# A minibinder at the strand edges of an Ig-like domain

The target was an Ig-like domain-containing protein from Euteleosteomorpha, possibly just one domain of it, and the starting design was an 83-residue minibinder. All structures were computer models, and effects on binding were predicted from them rather than measured.

Target sequence: MGRLTDGVTISPDQDQLTGTEGKSVTMKCNYQTDYRDLWLYWYKHDFDLQAPQFILWKGGKDQTGEHIPDKRYESRTTDTSTELIIRELTLADTALYYCAVDTQ

Starting design: DEDGDVVLFQMSALMYKLIQKAKREVERRSGRPVTLRLFAKALQKALERVGEDEGLSEEERAEKMAEAFREALEEELAKEAAQ

Predicted structure:
């Protein structure tokens, strides 16, 4: 798993963001695809761990479902973007985050 | 920029994969783990060096970022070894 699905692209609008403890931050990835049912995923990689941690998925375009277990996170999707919102930032939120698109 | 700043790096799954591959290769060659602080510093340097060349495809940019990140990691490890 490391290749984009044919006809699907996704990339962040900014590679680095700075937030203030106690405030919120919004990360955004832009995507493009002809598929109509999409699942947009966000992951966090804490470098004390060997593997990325799942944060959420939210449907895009015609898909309306979502799965966001930790209430400090929110997500919004449009036909061309997905956002991860982290509320009440702490220094432990300093990490690598990545977005992915699933069309199945 | 401000006291108590939280720094977040975001990337596509492709860039993440290539960045992780570069990190593991540097760890293998150096025998040293790459800490969060070192990772963040190297990634910041890579971002500065690759810049905002909007003529690149997602794949091309991810490859350039991973290479710049690898180089920055090696530079930082060399600086620590010299101390």
């Amino acid at each position: 798993m490391g290749r984009l699905t044919d006809g699907v692209t996704i990339s962040p609008d900014q590679d680095q963001l700075t937030g203030t403890e106690g405030k919120s931050v919004t990360m955004k990835c832009n995507y493009q695809t002809d598929y109509r049912d999409l699942w947009l995923y966000w992951y966090k990689h804490d470098f004390d761990l060997q593997a990325p941690q799942f944060i959420l998925w939210k449907g895009g375009k015609d898909q309306t479902g979502e799965h966001i277990p930790d209430k400090r996170y929110e997500s919004r999707t449009t036909d061309t973007s997905t956002e991860l919102i982290i509320r009440e930032l702490t220094l432990a939120d300093t990490a690598l985050y990545y977005c992915a698109v699933d069309t199945q | 920029d401000e006291d108590g700043d939280v720094v977040l790096f975001q990337m596509s799954a492709l860039m993440y994969k290539l960045i992780q591959k570069a990190k593991r290769e540097v760890e293998r060659r150096s025998g040293r783990p790459v800490t969060l602080r070192l990772f963040a510093k190297a990634l910041q340097k890579a971002l500065e060096r690759v810049g905002e060349d909007e003529g690149l495809s997602e794949e091309e940019r991810a490859e350039k970022m991973a290479e710049a990140f690898r180089e920055a990691l090696e530079e930082e490890l060399a600086k620590e070894a010299a101390q």

The binder laid its first strand between two stretches of the target, making backbone hydrogen bonds to target D15, L17, G19 and E21 on one side and A95, Y97 and C99 on the other. Along that strand, binder V6 lay against target L89 and L91, binder L8 met target V25, M27 and Y97, and binder F9 and M11 rested on target L96.

The helices extended the interface. Binder Y16 reached target H45, binder L36 and F39 touched target F47, and binder L47 and R61 met target D15, the arginine through a salt bridge.

## Round 1: Q20R+K23L

Q20R+K23L was predicted to improve binding greatly over the start. In the binder's first helix, Q20 had only grazed target H45 and L96, and K23 had no consistent partner. R20 now hydrogen-bonded to the backbone of target Q50, while L23 brushed target H45. Hydrogen bonds also appeared from binder V7 to target A95 and from binder E27 to target Q50. Arginine's reach may have helped seat the helix, though neither edit was tested alone. Both were carried forward.

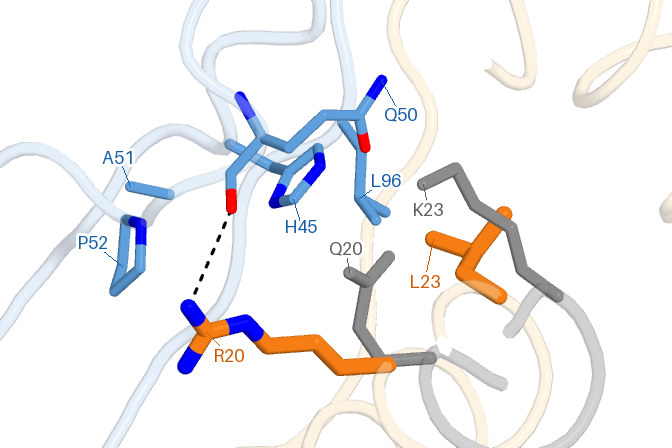
Q20R+K23L near target H45, Q50 and L96, with old side chains gray, new ones orange and target residues blue. Throughout, dashed lines are the polar contacts of just the one model drawn; the text goes by what most predictions agree on, which may be fewer bonds.

## Round 2: Q10E

Q10E was predicted to be advantageous and joined the best design so far. This strand position kept its backbone bond to target D15 and its packing against target P12 and M27. It gave up a hydrogen bond to target Q14 and packing with Q14 and D15, and touched target L17 instead. Glutamate is about the size of glutamine, and these contacts did not explain why its charge was favored.

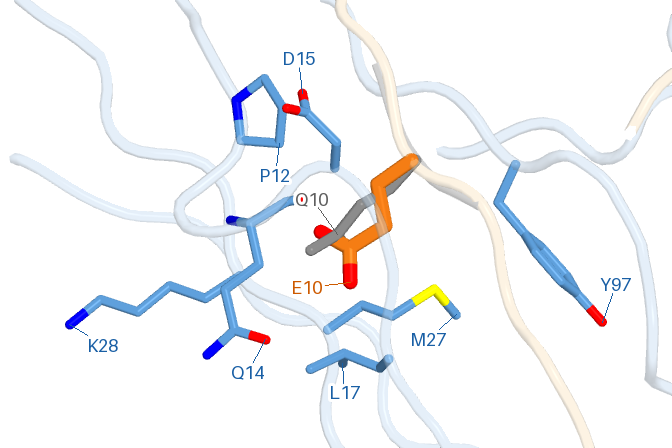
Q10E among target P12, Q14, D15, L17 and M27.

## Round 3: Y16H+L36I

Y16H+L36I was predicted to be severely damaging relative to the best design so far, and was dropped. In the first helix, binder Y16 had hydrogen-bonded to target H45 and nestled against target P52, L96 and Y98. In the second, binder L36 had touched target F47 and T94. The variant could not be placed reliably. A smaller, more polar histidine might fill the tyrosine's site poorly, but the two edits could not be separated.

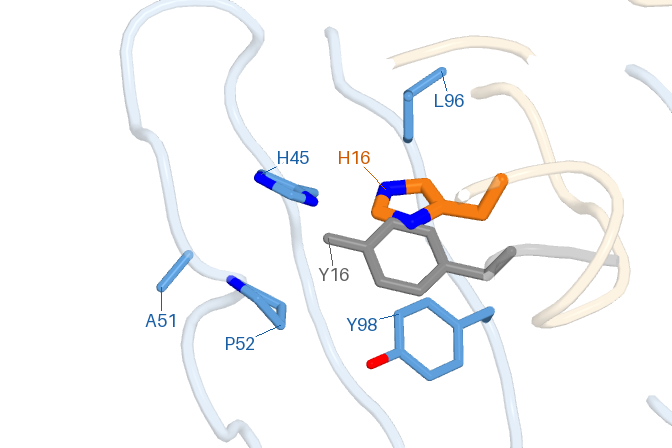
Y16H beside target H45, P52, L96 and Y98.

## Round 4: V7P+F9A

Together, V7P+F9A were predicted to impair binding sharply, and neither was kept. Both original strand residues had touched target Q16 and made backbone bonds to target A95, with binder F9 also covering target L96. No trustworthy pose emerged. Proline lacks the amide hydrogen used in strand pairing, and alanine removes the aromatic surface, so either could have contributed.

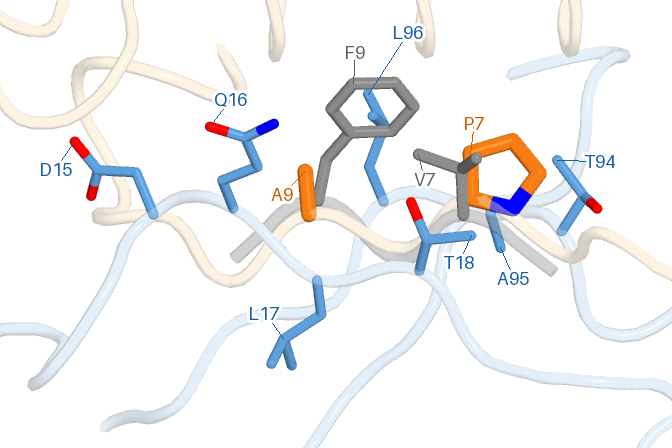
V7P+F9A with target Q16, T94, A95 and L96.

## Round 5: L8W

L8W was rejected, having been predicted to be highly damaging. The leucine had projected from the binder's strand into a hydrophobic cluster of target L17, V25, M27 and Y97. The variant's placement was uncertain, but tryptophan's rigid double ring was plausibly too large for that space.

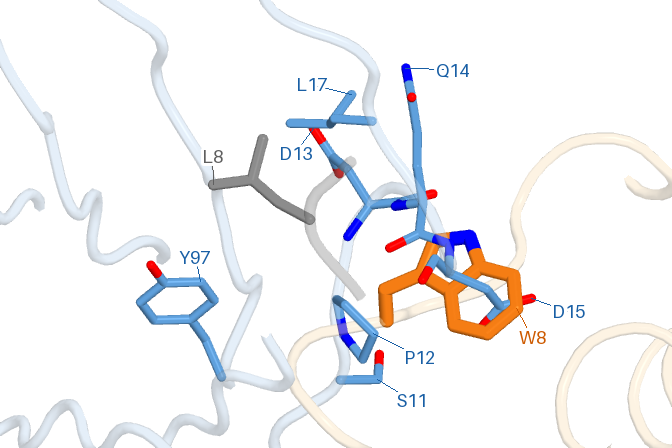
L8W laid onto the earlier design's pose, with target P12, D15, L17 and Y97.

## Round 6: V6E

V6E was predicted to impair binding heavily, so valine stayed. Near the start of the strand, it had packed against target L89, L91, D93 and T94. The variant gave no dependable model of the complex. A carboxylate would probably be costly to bury between leucines and beside an aspartate.

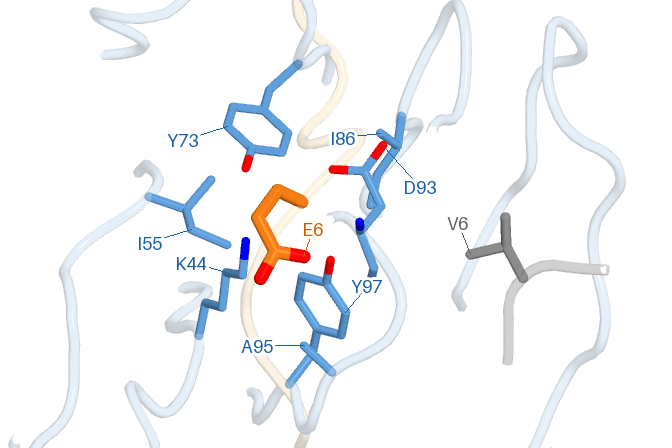
V6E overlaid on the earlier design's pose, with target I86, D93, A95 and Y97.

## Round 7: S12F

S12F was predicted to be strongly damaging and was set aside. At the strand's end, serine had touched only target I10, whereas phenylalanine also reached target L4 and P12. Nearby, binder E10 left target L17 for target W42 and the backbone of K28. The added contacts did not explain the loss, although that shift suggested the ring had disturbed the strand's fit.

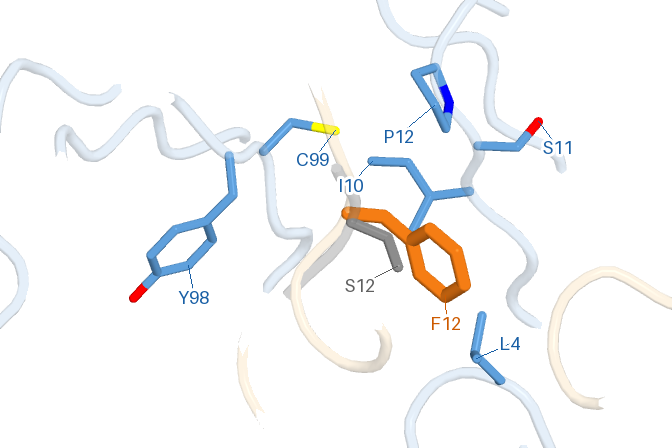
S12F alongside target L4, I10 and P12.

## Round 8: M11Q

With M11Q, binding was predicted to be greatly impaired, and the edit was discarded. The methionine had lain on target L96 while its backbone paired with target Y97 and C99. The variant's position could not be established. Glutamine is similar in length, so the likely problem was a polar amide where a nonpolar side chain had sat.

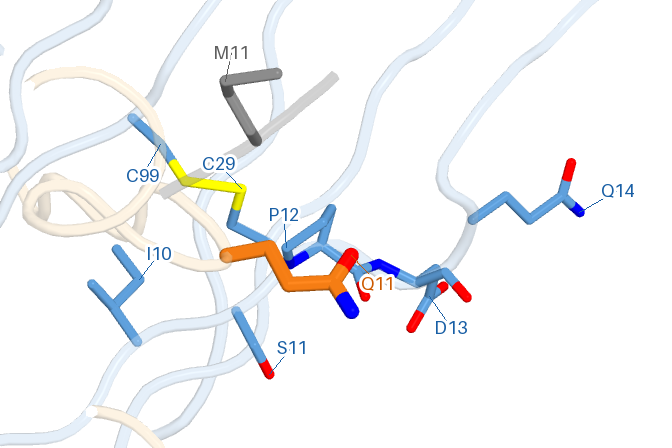
M11Q placed on the earlier design's pose, with target I10, P12, C29 and C99.

## Round 9: L47I

L47I was predicted to be tolerated, with no real gain, so the best design so far stood. Either isomer in the binder's second helix touched target D15. Binder V7 lost its packing and binder Q44 its hydrogen bond with target Q16, which suggested that those interactions were dispensable here.

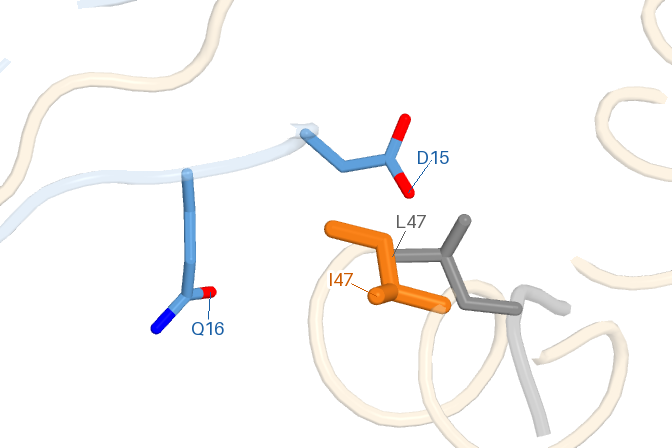
L47I next to target D15 and Q16.

## Round 10: F9V

On its own, F9V was predicted to be very damaging, and phenylalanine was retained. Its ring had extended from the strand across target Q16 and L96, and without it the binder found no reliable pose. Valine generally suits strands, so the loss of a broad packing surface was the likelier cause, consistent with the earlier pair containing F9A.

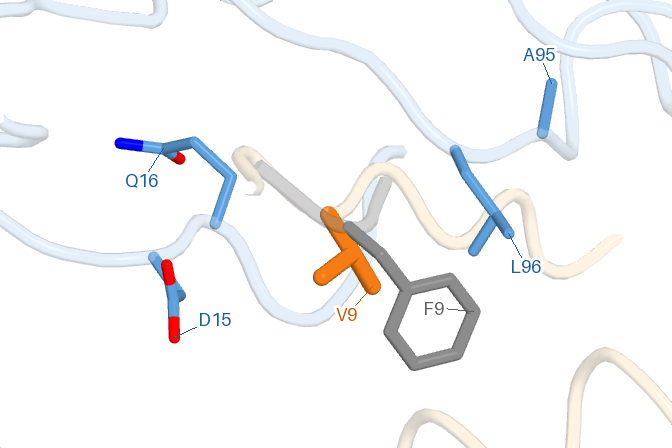
F9V with target Q16, A95 and L96.

## Round 11: L43F

L43F was predicted to improve binding, and the variant became the best design so far. Leucine at this second-helix position had made no persistent contact with the target, whereas phenylalanine reached target D15. An aspartate is not an obvious partner for a phenyl ring, so the benefit may have come simply from filling space between helix and target.

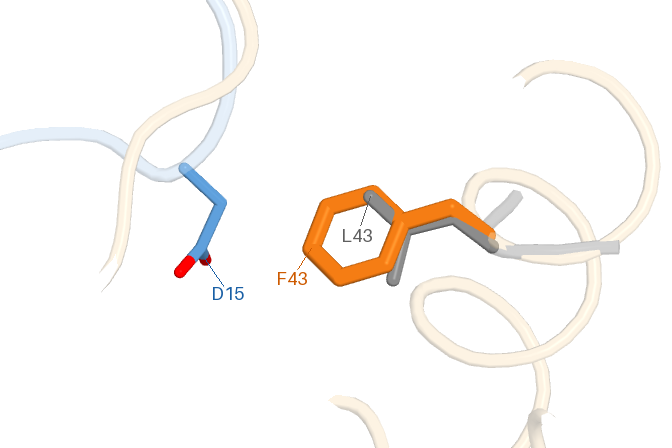
L43F beside target D15.

## Round 12: L47A

L47A was predicted to leave binding essentially unchanged and was not adopted. Even alanine still touched target D15, although binder V7 lost its contact with target Q16. Taken with L47I, this implied that the helix position depended little on side-chain size or branching.

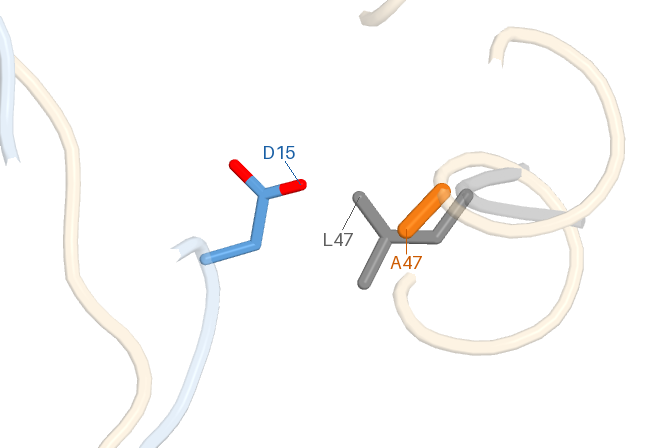
L47A with target D15.

## Round 13: V6S+L8A

The pair V6S+L8A was predicted to impair binding severely and went no further. The strand's backbone bonds to target G19 and L17 survived. However, binder S6 traded valine's packing for a hydrogen bond to the backbone of target T90, and binder A8 kept target M27 and Y97 but no longer packed against L17 or V25. Binder L23, Q44 and E58 also lost contacts. Neither edit was isolated, but strand pairing seemed insufficient without hydrophobic filling.

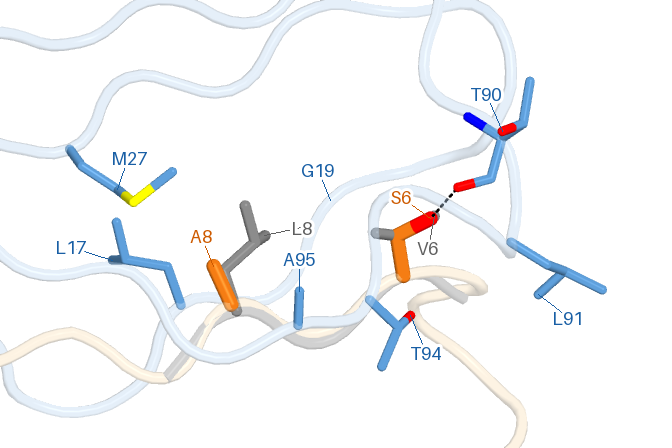
V6S+L8A amid target L17, G19, M27, T90 and L91.

## Round 14: V7L+F9I

V7L+F9I was predicted to be deeply damaging, leaving the best design so far unchanged. Both strand positions held their backbone bonds, and binder I9 still met target L96, but neither touched target Q16. Farther away, binder L23 lost target H45, and binder E27 and V34 lost contacts with target Q50. The missing ring was a reasonable suspect given F9V, though V7L may have shared the blame.

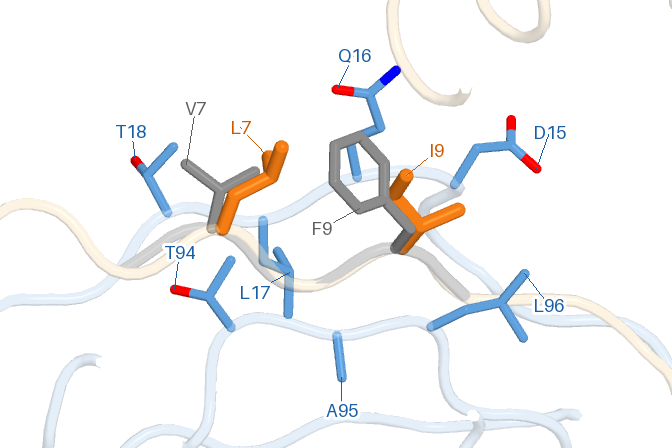
V7L+F9I near target Q16, T94, A95 and L96.

## Round 15: E10R

E10R was predicted to impair binding by a wide margin, so glutamate remained. Arginine stretched from the strand to form a salt bridge with target D13, hydrogen-bond to the backbones of target Q14 and K28, and touch target C29 and W42. Meanwhile, binder S12, A13 and L23 lost target I10, A100 and H45, respectively. The new interactions looked favorable, but accommodating the long side chain may have unsettled its neighbors.

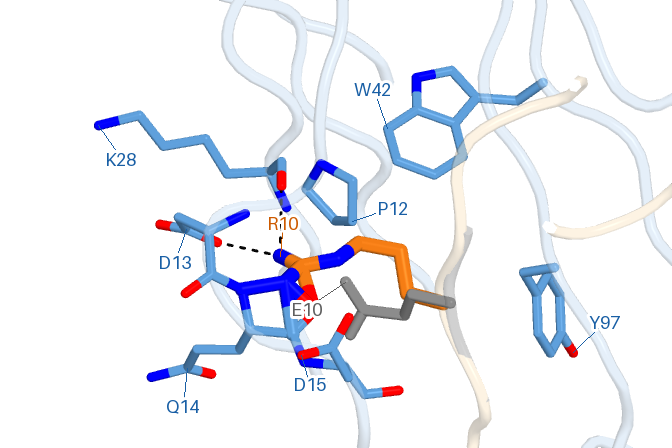
E10R among target D13, Q14, K28 and W42.

## Round 16: L36F

L36F was predicted to be tolerated but about neutral, and was not carried forward. From the second helix, the ring kept leucine's contacts with target F47 and T94 and added target A95, while binder L23 slipped away from target H45. There was apparently room for extra bulk but no net reward for it.

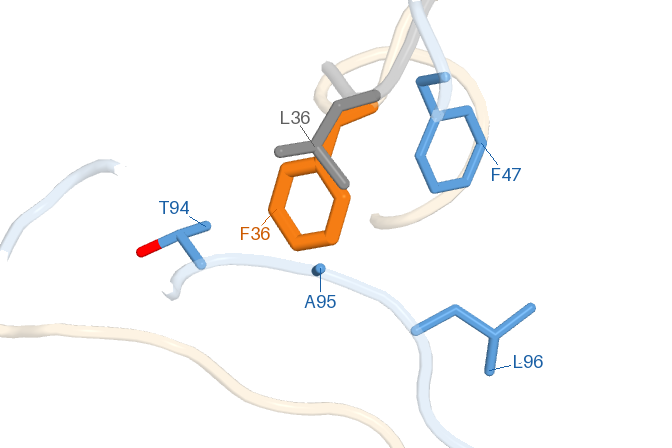
L36F against target F47, T94 and A95.

## The final design

The best design overall came from round 11 and carried Q10E+Q20R+K23L+L43F. It was predicted to bind far better than the start, and its interface was modelled with confidence.

Final sequence: DEDGDVVLFEMSALMYKLIRKALREVERRSGRPVTLRLFAKAFQKALERVGEDEGLSEEERAEKMAEAFREALEEELAKEAAQ

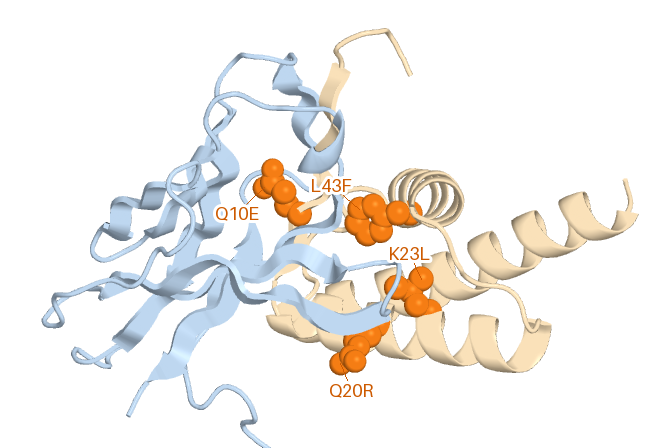
The whole final complex, with the target pale blue, the binder pale orange and the side chains that differ from the start as orange spheres.

## What this target wants from a binder

The predictions favored a binder strand paired with the target along both edges and bearing well-fitted nonpolar side chains. That meant valine at binder position 6 against target L89 and L91, leucine at 8 in the cluster around target M27 and Y97, and phenylalanine at 9 and methionine at 11 over target L96. Glutamate was preferred to glutamine or arginine at binder position 10, and a small serine to phenylalanine at 12.

In the binder's helices, the predictions favored R20 with L23, facing target Q50 and H45, and an aromatic ring at 43. Binder Y16 looked worth preserving, though it was only changed in a pair. Binder position 36 accepted leucine or phenylalanine, and 47 accepted leucine, isoleucine or alanine.

The predictions argued against a negative charge at binder position 6, a polar amide at 11, oversized side chains at 8, 10 or 12, and losing the ring at 9. On the evidence of paired edits only, they also disfavored proline at 7 and shrinking 6 and 8 together. Along the strand, extra contacts were a poor guide to predicted binding, and a close fit appeared to matter more.